The nanobody in this tutorial covers a mostly helical face of an acylphosphatase from Erysipelotrichia. Here a phenylalanine and a tyrosine lie among several arginines, with a methionine on a neighbouring strand.

Target sequence: MVRKYYIFKGRVQGVGFRFTMYREATRLNLTGWVKNLYDGDVEACIQGDEQSINRLLKAMQSGHFIRIESMDVEELEVLPSESSFEMKN

Starting nanobody: QVQLQESGGGLVQPGGSLRLSCAASGRTGSRYFDSWFRQAPGKEREFVATADSETGNTFYADSVQGRFTVSRDNAKNTVYLQMNSLKPEDTAVYYCAIFEIYSRGRIDEYWGQGTQVTVSS

Here is the predicted structure of the unmutated complex.
């Protein structure tokens, strides 16, 4: 069980990135959230099994019209009470 | 197999409204996302809206938030997109898309053929 914060850069807004992440996180039983930043980047907090997070990231890199050019990653403290994955505005 | 039939597109003036319909049949998944995408000429297909069958939650692209509403009539197996306060930049082919999630994590996606929406003065 790990919790990680990401900043995704590239072609990541307007291309269904947040929906794709929500969909993949749901099927992988990951919790957290995803949100667009005003500068065109996307931020996300993703919690769960580390192998499942890696599978989600692979799926995001294969998504329709999504191109992740780089990502910043920071490890965070786990939130045990978090039970869902949310798309934020 | 899921089969999709879209309707309701057309020509409308800025500020006007349209309702798109997507008749769906053959659903077998345990959870699905009833979704709308659009593609303007010369541009890539973009996400518009989705409804989660399990939670009832809806999600919208920033560009349509507050103007568009996705809904479903389970008795008719039909997904709707109510589009209000339409702008010229909403001009696109609109696609119904359904993503079915199966209990073992498989996702199947189904796409309609698209319906043209044109917003012009």
């Amino acid at each position: 069980m790990v919790r990680k914060y990401y900043i995704f850069k590239g072609r990541v807004q307007g291309v269904g990135f947040r929906f794709t992440m929500y969909r993949e996180a749901t099927r992988l039983n990951l919790t957290g959230w995803v949100k667009n930043l005003y500068d065109g980047d996307v931020e996300a907090c993703i919690q769960g099994d580390e192998q499942s997070i890696n599978r989600l990231l692979k799926a995001m890199q294969s998504g329709h019209f999504i191109r992740i050019e780089s990502m910043d990653v920071e490890e965070l403290e786990v939130l045990p009470s978090e039970s869902s994955f949310e798309m934020k505005n | 197999q899921v089969q999709l039939q879209e309707s309701g597109g057309g020509l409308v003036q800025p500020g006007g409204s349209l309702r798109l319909s997507c008749a769906a049949s053959g659903r077998t998944g345990s959870r699905y996302f009833d979704s709308w995408f659009r593609q303007a000429p010369g541009k890539e297909r973009e996400f518009v809206a989705t409804a989660d069958s399990e939670t009832g939650n809806t999600f919208y692209a920033d560009s349509v938030q507050g103007r568009f509403t996705v809904s479903r009539d389970n008795a008719k197996n039909t997904v709707y997109l109510q589009m209000n306060s339409l702008k010229p930049e909403d001009t696109a082919v609109y696609y119904c898309a359904i993503f079915e999630i199966y209990s073992r994590g498989r996702i199947d996606e189904y796409w309609g053929q698209g319906t043209q929406v044109t917003v012009s003065s």

Numbering runs sequentially along each chain, without an antibody scheme. At the start, binder residues F33, F37, F47, T50 and F99 surround target F19, while CDR2 meets target Y22 and M87, and CDR3 covers target R23 and R27. All structures and binding effects here are computed predictions, so they may be mistaken. Each design mutates the best binder so far, called the template.

Problem: What does I107L in CDR3 do?

Solution: It ranks higher and becomes the template. Leucine rests against target R23 and R27, as isoleucine does, and binder I101 gains contact with target T26. Moving the side chain's branch outward may let the loop settle better on the helix.

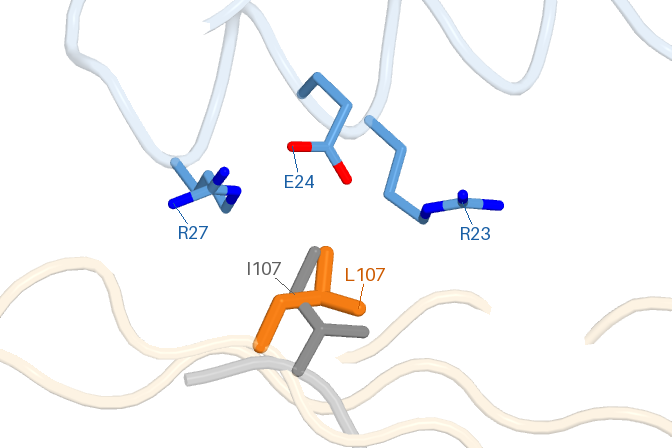
I107L beside target R23, E24 and R27, with the old side chain gray, the new one orange and the target blue. The close-ups each come from a single predicted structure, whose polar contacts are dashed; a bond that most other predictions lack is treated as absent in the text.

Problem: How does E54R in CDR2 fare together with the reversal L107I?

Solution: The pair ranks lower. Neither residue at 54 holds a steady target contact. Isoleucine still meets target R23 and R27, but binder I101 loses target T26 and R27. Given the previous result, the reversal is the likely cause.

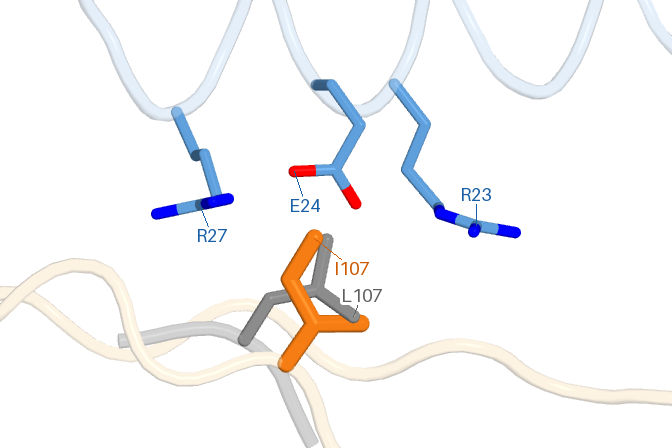
L107I near target R23, E24 and R27.

Problem: What follows from F33L in CDR1 plus F99Y in CDR3?

Solution: The design ranks higher, and both mutations join the template. The smaller L33 keeps target F19, Y22 and R23 but gives up T26. Y99 retains the ring's packing against target F19 and R23 and adds a hydrogen bond to R23. That bond plausibly helps, though neither mutation is tested alone.

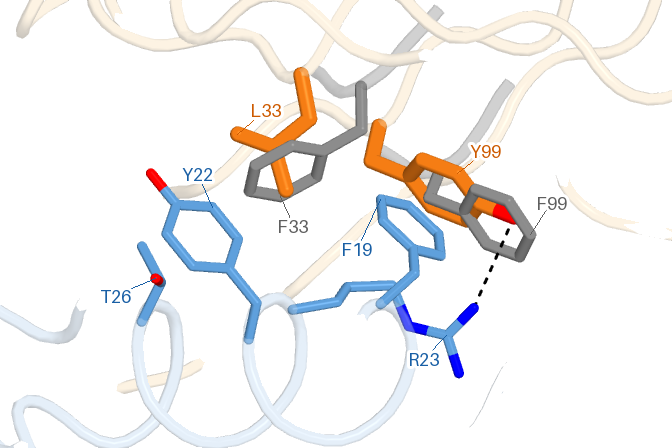
F33L and F99Y with target F19, Y22, R23 and T26.

Problem: Where does F59I in CDR2 rank?

Solution: Lower than the template. Both side chains touch target Y22 and M87, so the contacts alone do not explain it. A flat ring may fit them better than a branched chain.

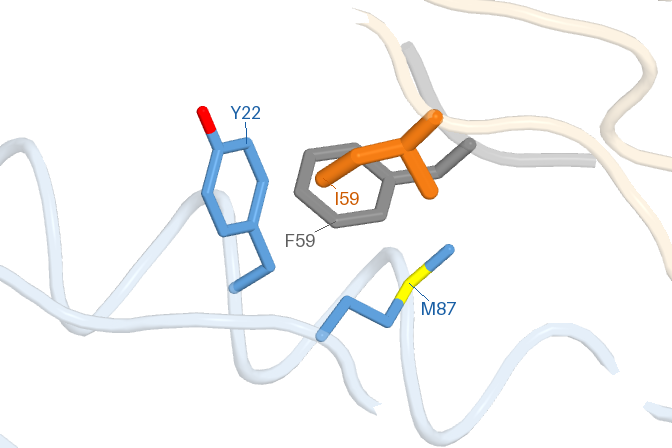
F59I beside target Y22 and M87.

Problem: What happens with T50Q in CDR2 and G105V in CDR3?

Solution: The design ranks far lower. In the template, T50 touches target F19 and the G105 backbone hydrogen-bonds to target R27. The variant cannot be placed reliably on the target. Either larger residue might crowd the interface.

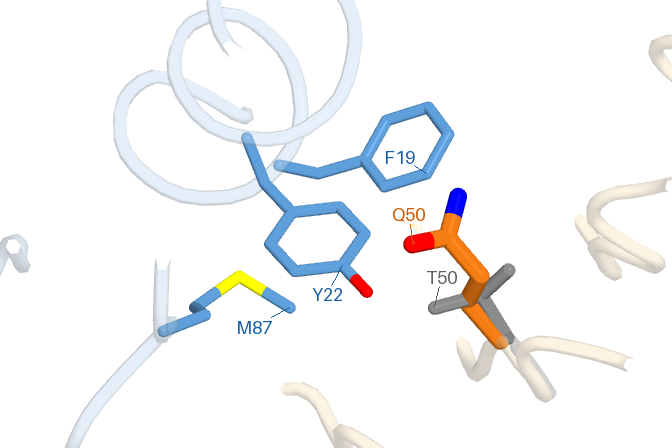
T50Q overlaid on the template's pose, with target F19, Y22 and M87.

Problem: How does S103A in CDR3 compare?

Solution: It ranks about the same, so the template keeps serine. Neither residue steadily touches the target, which suggests the hydroxyl contributes little.

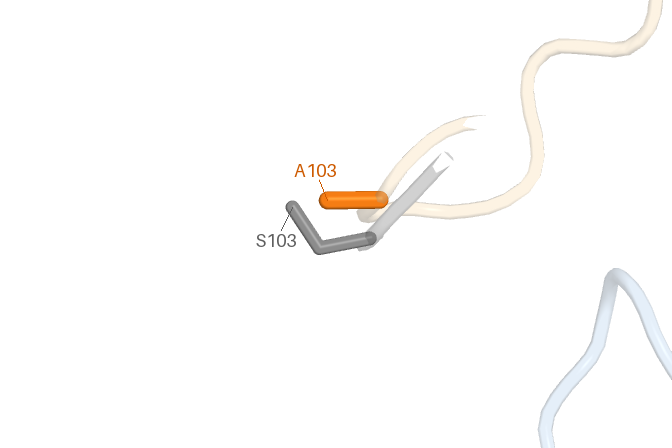
S103A, with no target residue close enough to draw.

Problem: What comes of pairing F59W with G105D?

Solution: Together they rank far lower. W59 keeps target Y22 and M87 and adds a hydrogen bond to the M87 backbone. D105 trades glycine's bond to target R27 for a salt bridge with target R55, and binder I101 also loses R27. The new polar contacts apparently cannot make up for what is disturbed.

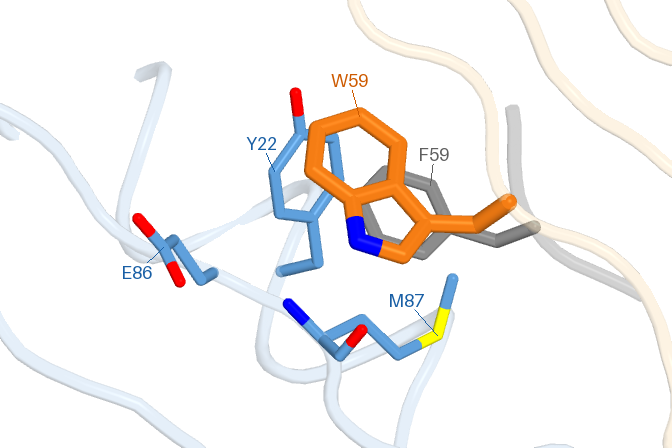
F59W near target Y22, E86 and M87.

Problem: What is the effect of T50I with L107V?

Solution: This design ranks far lower. T50 on target F19 and L107 on target R23 and R27 give way to a complex too uncertain to read. Extra bulk at 50 or shorter reach at 107 could be responsible.

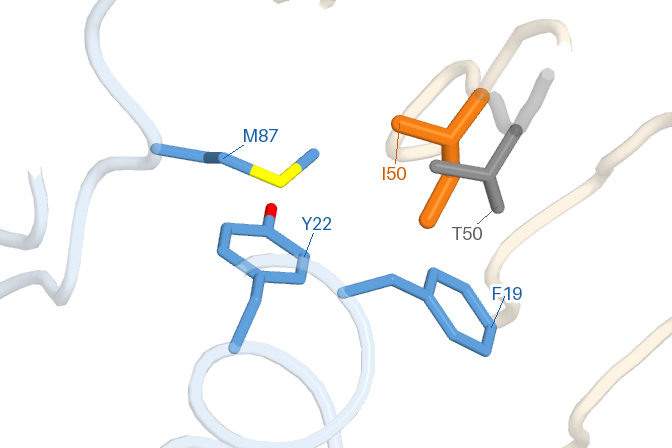
T50I with target F19, Y22 and M87.

Problem: And T50I with R31I in CDR1?

Solution: It also ranks far lower. The template's R31 only grazes target Y22 and T26, while T50 sits against target F19, and the variant has no dependable placement. Suspicion falls on T50I, shared with the previous design, although it is never isolated.

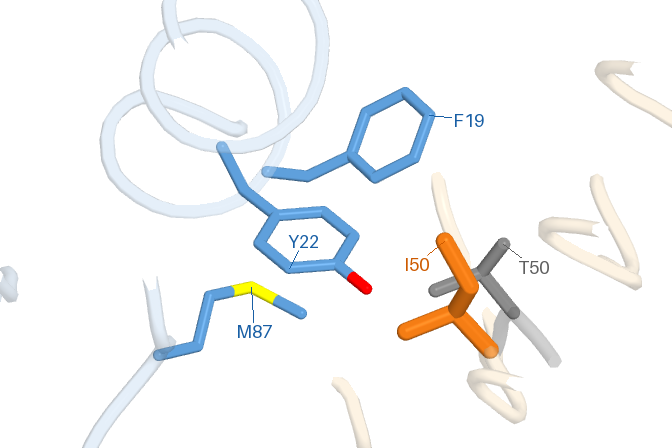
T50I beside target F19, Y22 and M87.

Problem: What does F59W do alone?

Solution: It ranks lower. Tryptophan keeps target M87 but exchanges Y22 for K88, perhaps because the larger ring fits awkwardly. The drop is smaller than with G105D present, suggesting that the aspartate carries its own cost.

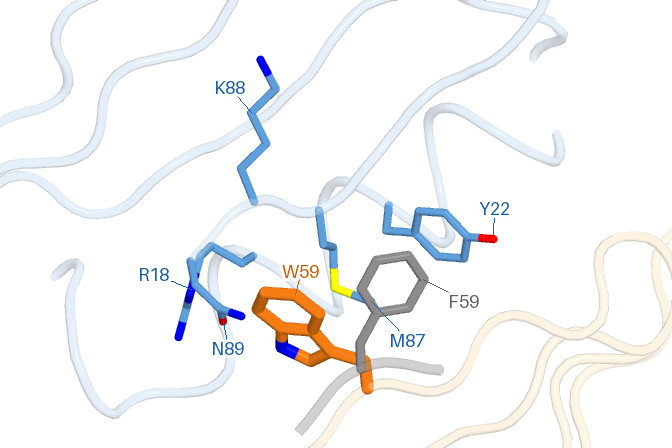
F59W among target R18, Y22, M87, K88 and N89.

Problem: How does T50Y fare?

Solution: It ranks far lower. Tyrosine extends from target F19 to Y22 and M87, and binder F59 gains target N89, but the salt bridge between binder D62 and target R18 disappears. A big ring here probably shifts the surrounding interface, in keeping with the other designs that enlarge this residue.

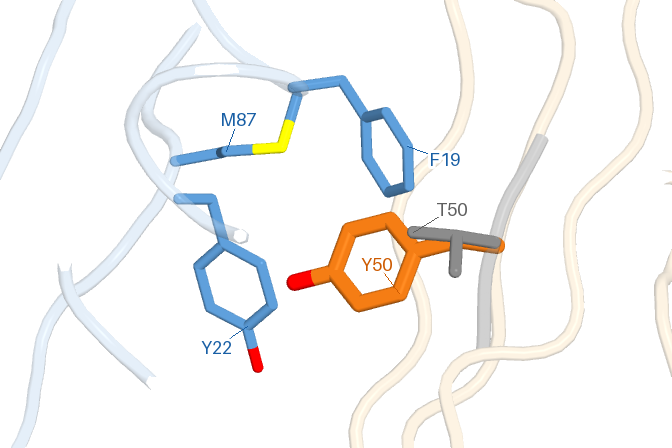
T50Y against target F19, Y22 and M87.

Problem: Where does F59Y place the design?

Solution: It ranks higher and becomes the template. Tyrosine preserves phenylalanine's contacts with target Y22 and M87 and also reaches E86. Unlike isoleucine or tryptophan, it keeps the original ring shape, and its polar tip may suit the edge of this patch.

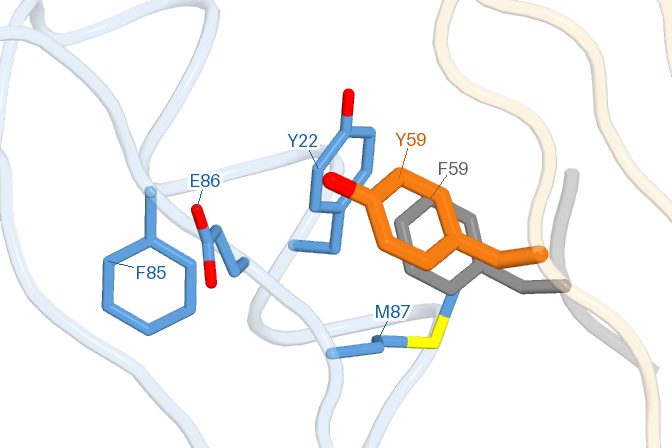
F59Y with target Y22, F85, E86 and M87.

Problem: What happens with L107S?

Solution: The design ranks lower. Serine holds target R27 but loses R23, although binder G105 gains a backbone-to-backbone hydrogen bond with target R27. Arginine has a hydrocarbon stem beneath its charged tip, which leucine probably covers better.

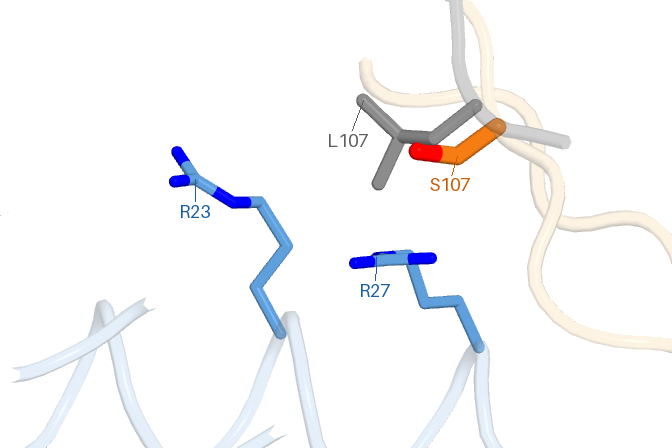
L107S beside target R23 and R27.

Problem: How does Y99E compare with the template?

Solution: It ranks far lower. Glutamate forms a salt bridge with target R23, replacing tyrosine's hydrogen bond and its packing against target F19 and R23. Charge pairing seems a poor substitute for a ring that covers both residues.

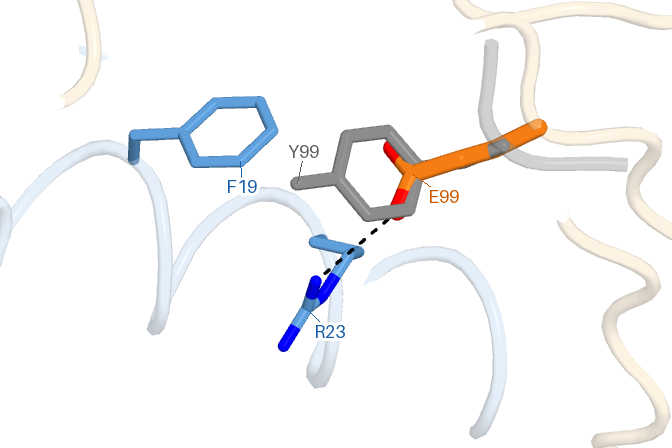
Y99E near target F19 and R23.

Problem: What does E109D in CDR3 do?

Solution: The ranking is essentially unchanged, and E109 stays. Shortening the side chain preserves its charge, and neither version has a lasting target contact.

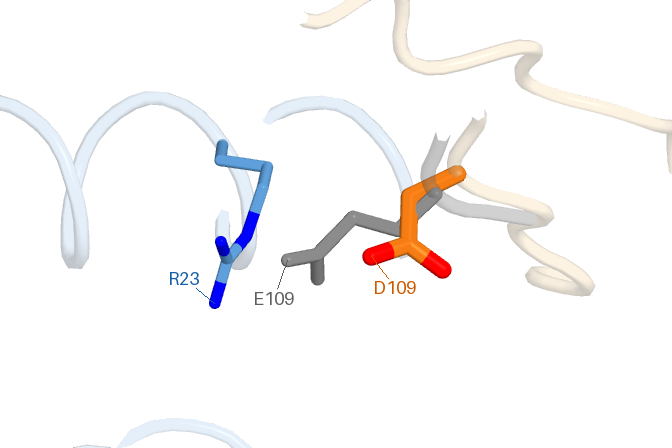
E109D with target R23.

Problem: What comes of G105A?

Solution: It ranks level with the template, which keeps glycine. The backbone hydrogen bond to target R27 gives way to a light touch on that residue. The bond therefore seems dispensable, and a methyl group appears to fit.

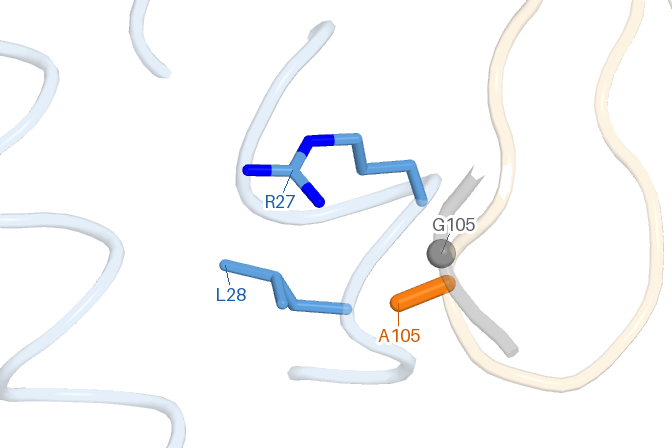
G105A beside target R27 and L28.

Problem: Where does L107K rank?

Solution: It ranks lower. Lysine loses leucine's hold on target R23 and R27, and the hydrogen bonds from binder Y99 and G105 go too, though binder D108 gains a salt bridge with target R27. A positive charge is plausibly repelled by the two arginines.

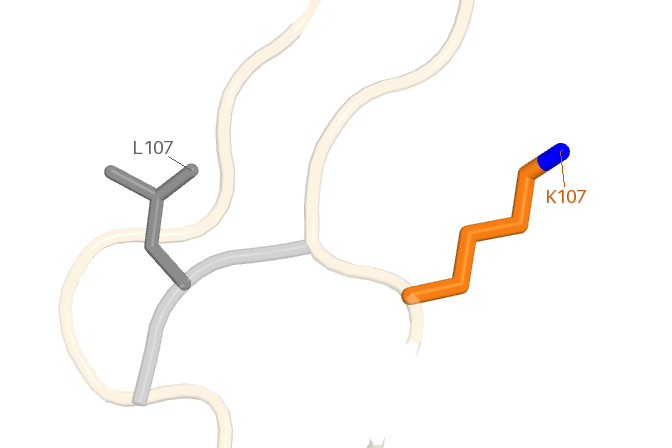
L107K, with the old binder overlaid on the new pose and no target residue close enough to draw.

Problem: What is the effect of R104S and R106S in CDR3?

Solution: The design ranks about the same and is not carried forward. Neither position steadily engages the target as arginine or as serine, so these charges seem to matter little.

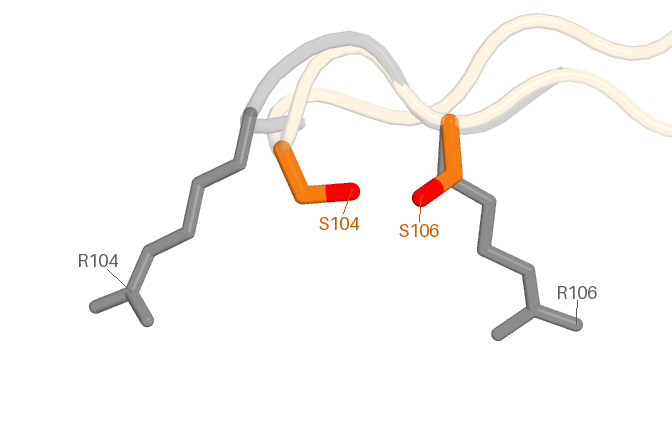
R104S and R106S, with no target residue near enough to show.

Problem: How does L33Y fare alongside Y99R?

Solution: The pair ranks far lower. Both template residues lie against target F19 and R23, and the variant yields no trustworthy arrangement. Tyrosine may crowd position 33, or the new arginine may repel target R23, but the effects cannot be separated.

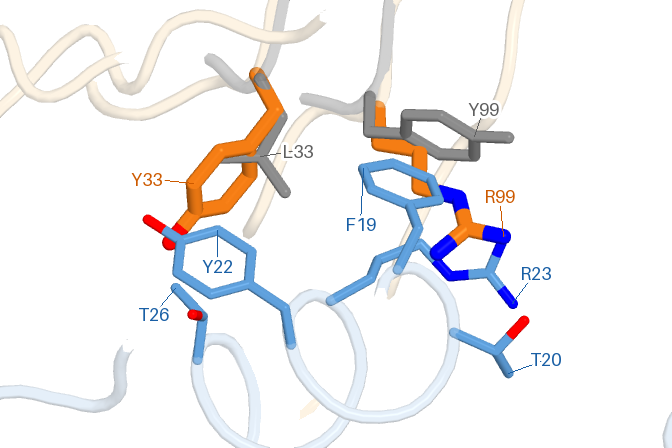
L33Y and Y99R overlaid on the template's pose, with target F19, T20, Y22, R23 and T26.

The best design overall carries F33L, F59Y, F99Y and I107L. It ranks far higher than the starting nanobody, and its interface is predicted with moderate confidence.

Final sequence: QVQLQESGGGLVQPGGSLRLSCAASGRTGSRYLDSWFRQAPGKEREFVATADSETGNTYYADSVQGRFTVSRDNAKNTVYLQMNSLKPEDTAVYYCAIYEIYSRGRLDEYWGQGTQVTVSS

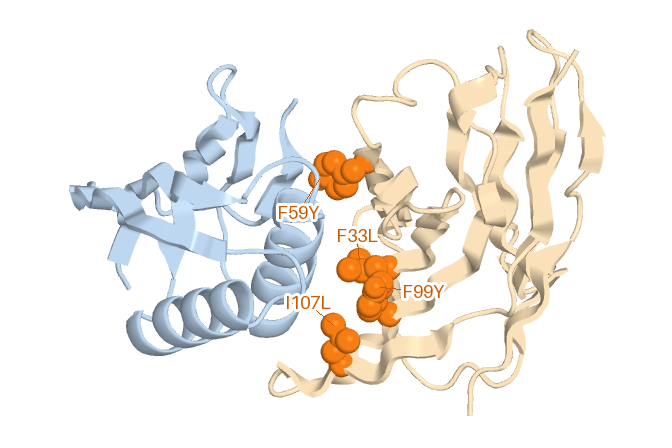
The final complex, with the target pale blue, the binder pale orange and the mutated side chains as orange spheres.

The predictions favor a binder that encloses target F19 with L33, F37, F47, Y99 and a small threonine at 50. They favor tyrosine at 99, where it both packs and hydrogen-bonds with target R23, and at 59, where it spans target Y22, E86 and M87. Leucine is preferred at 107, covering target R23 and R27, with binder I101 alongside on target T26 and R27. The modelled interface also retains polar links from binder D52 to target Y22 and from binder D62 to target R18.

The predictions argue against bulk at 50, isoleucine or tryptophan at 59, a charged residue in place of the ring at 99, and serine or lysine at 107. Position 105 looks safest as glycine or alanine, while 103, 104, 106 and 109 tolerate the mutations tried. Although this surface is rich in arginine, well-fitted packing is expected to do more for binding than added salt bridges.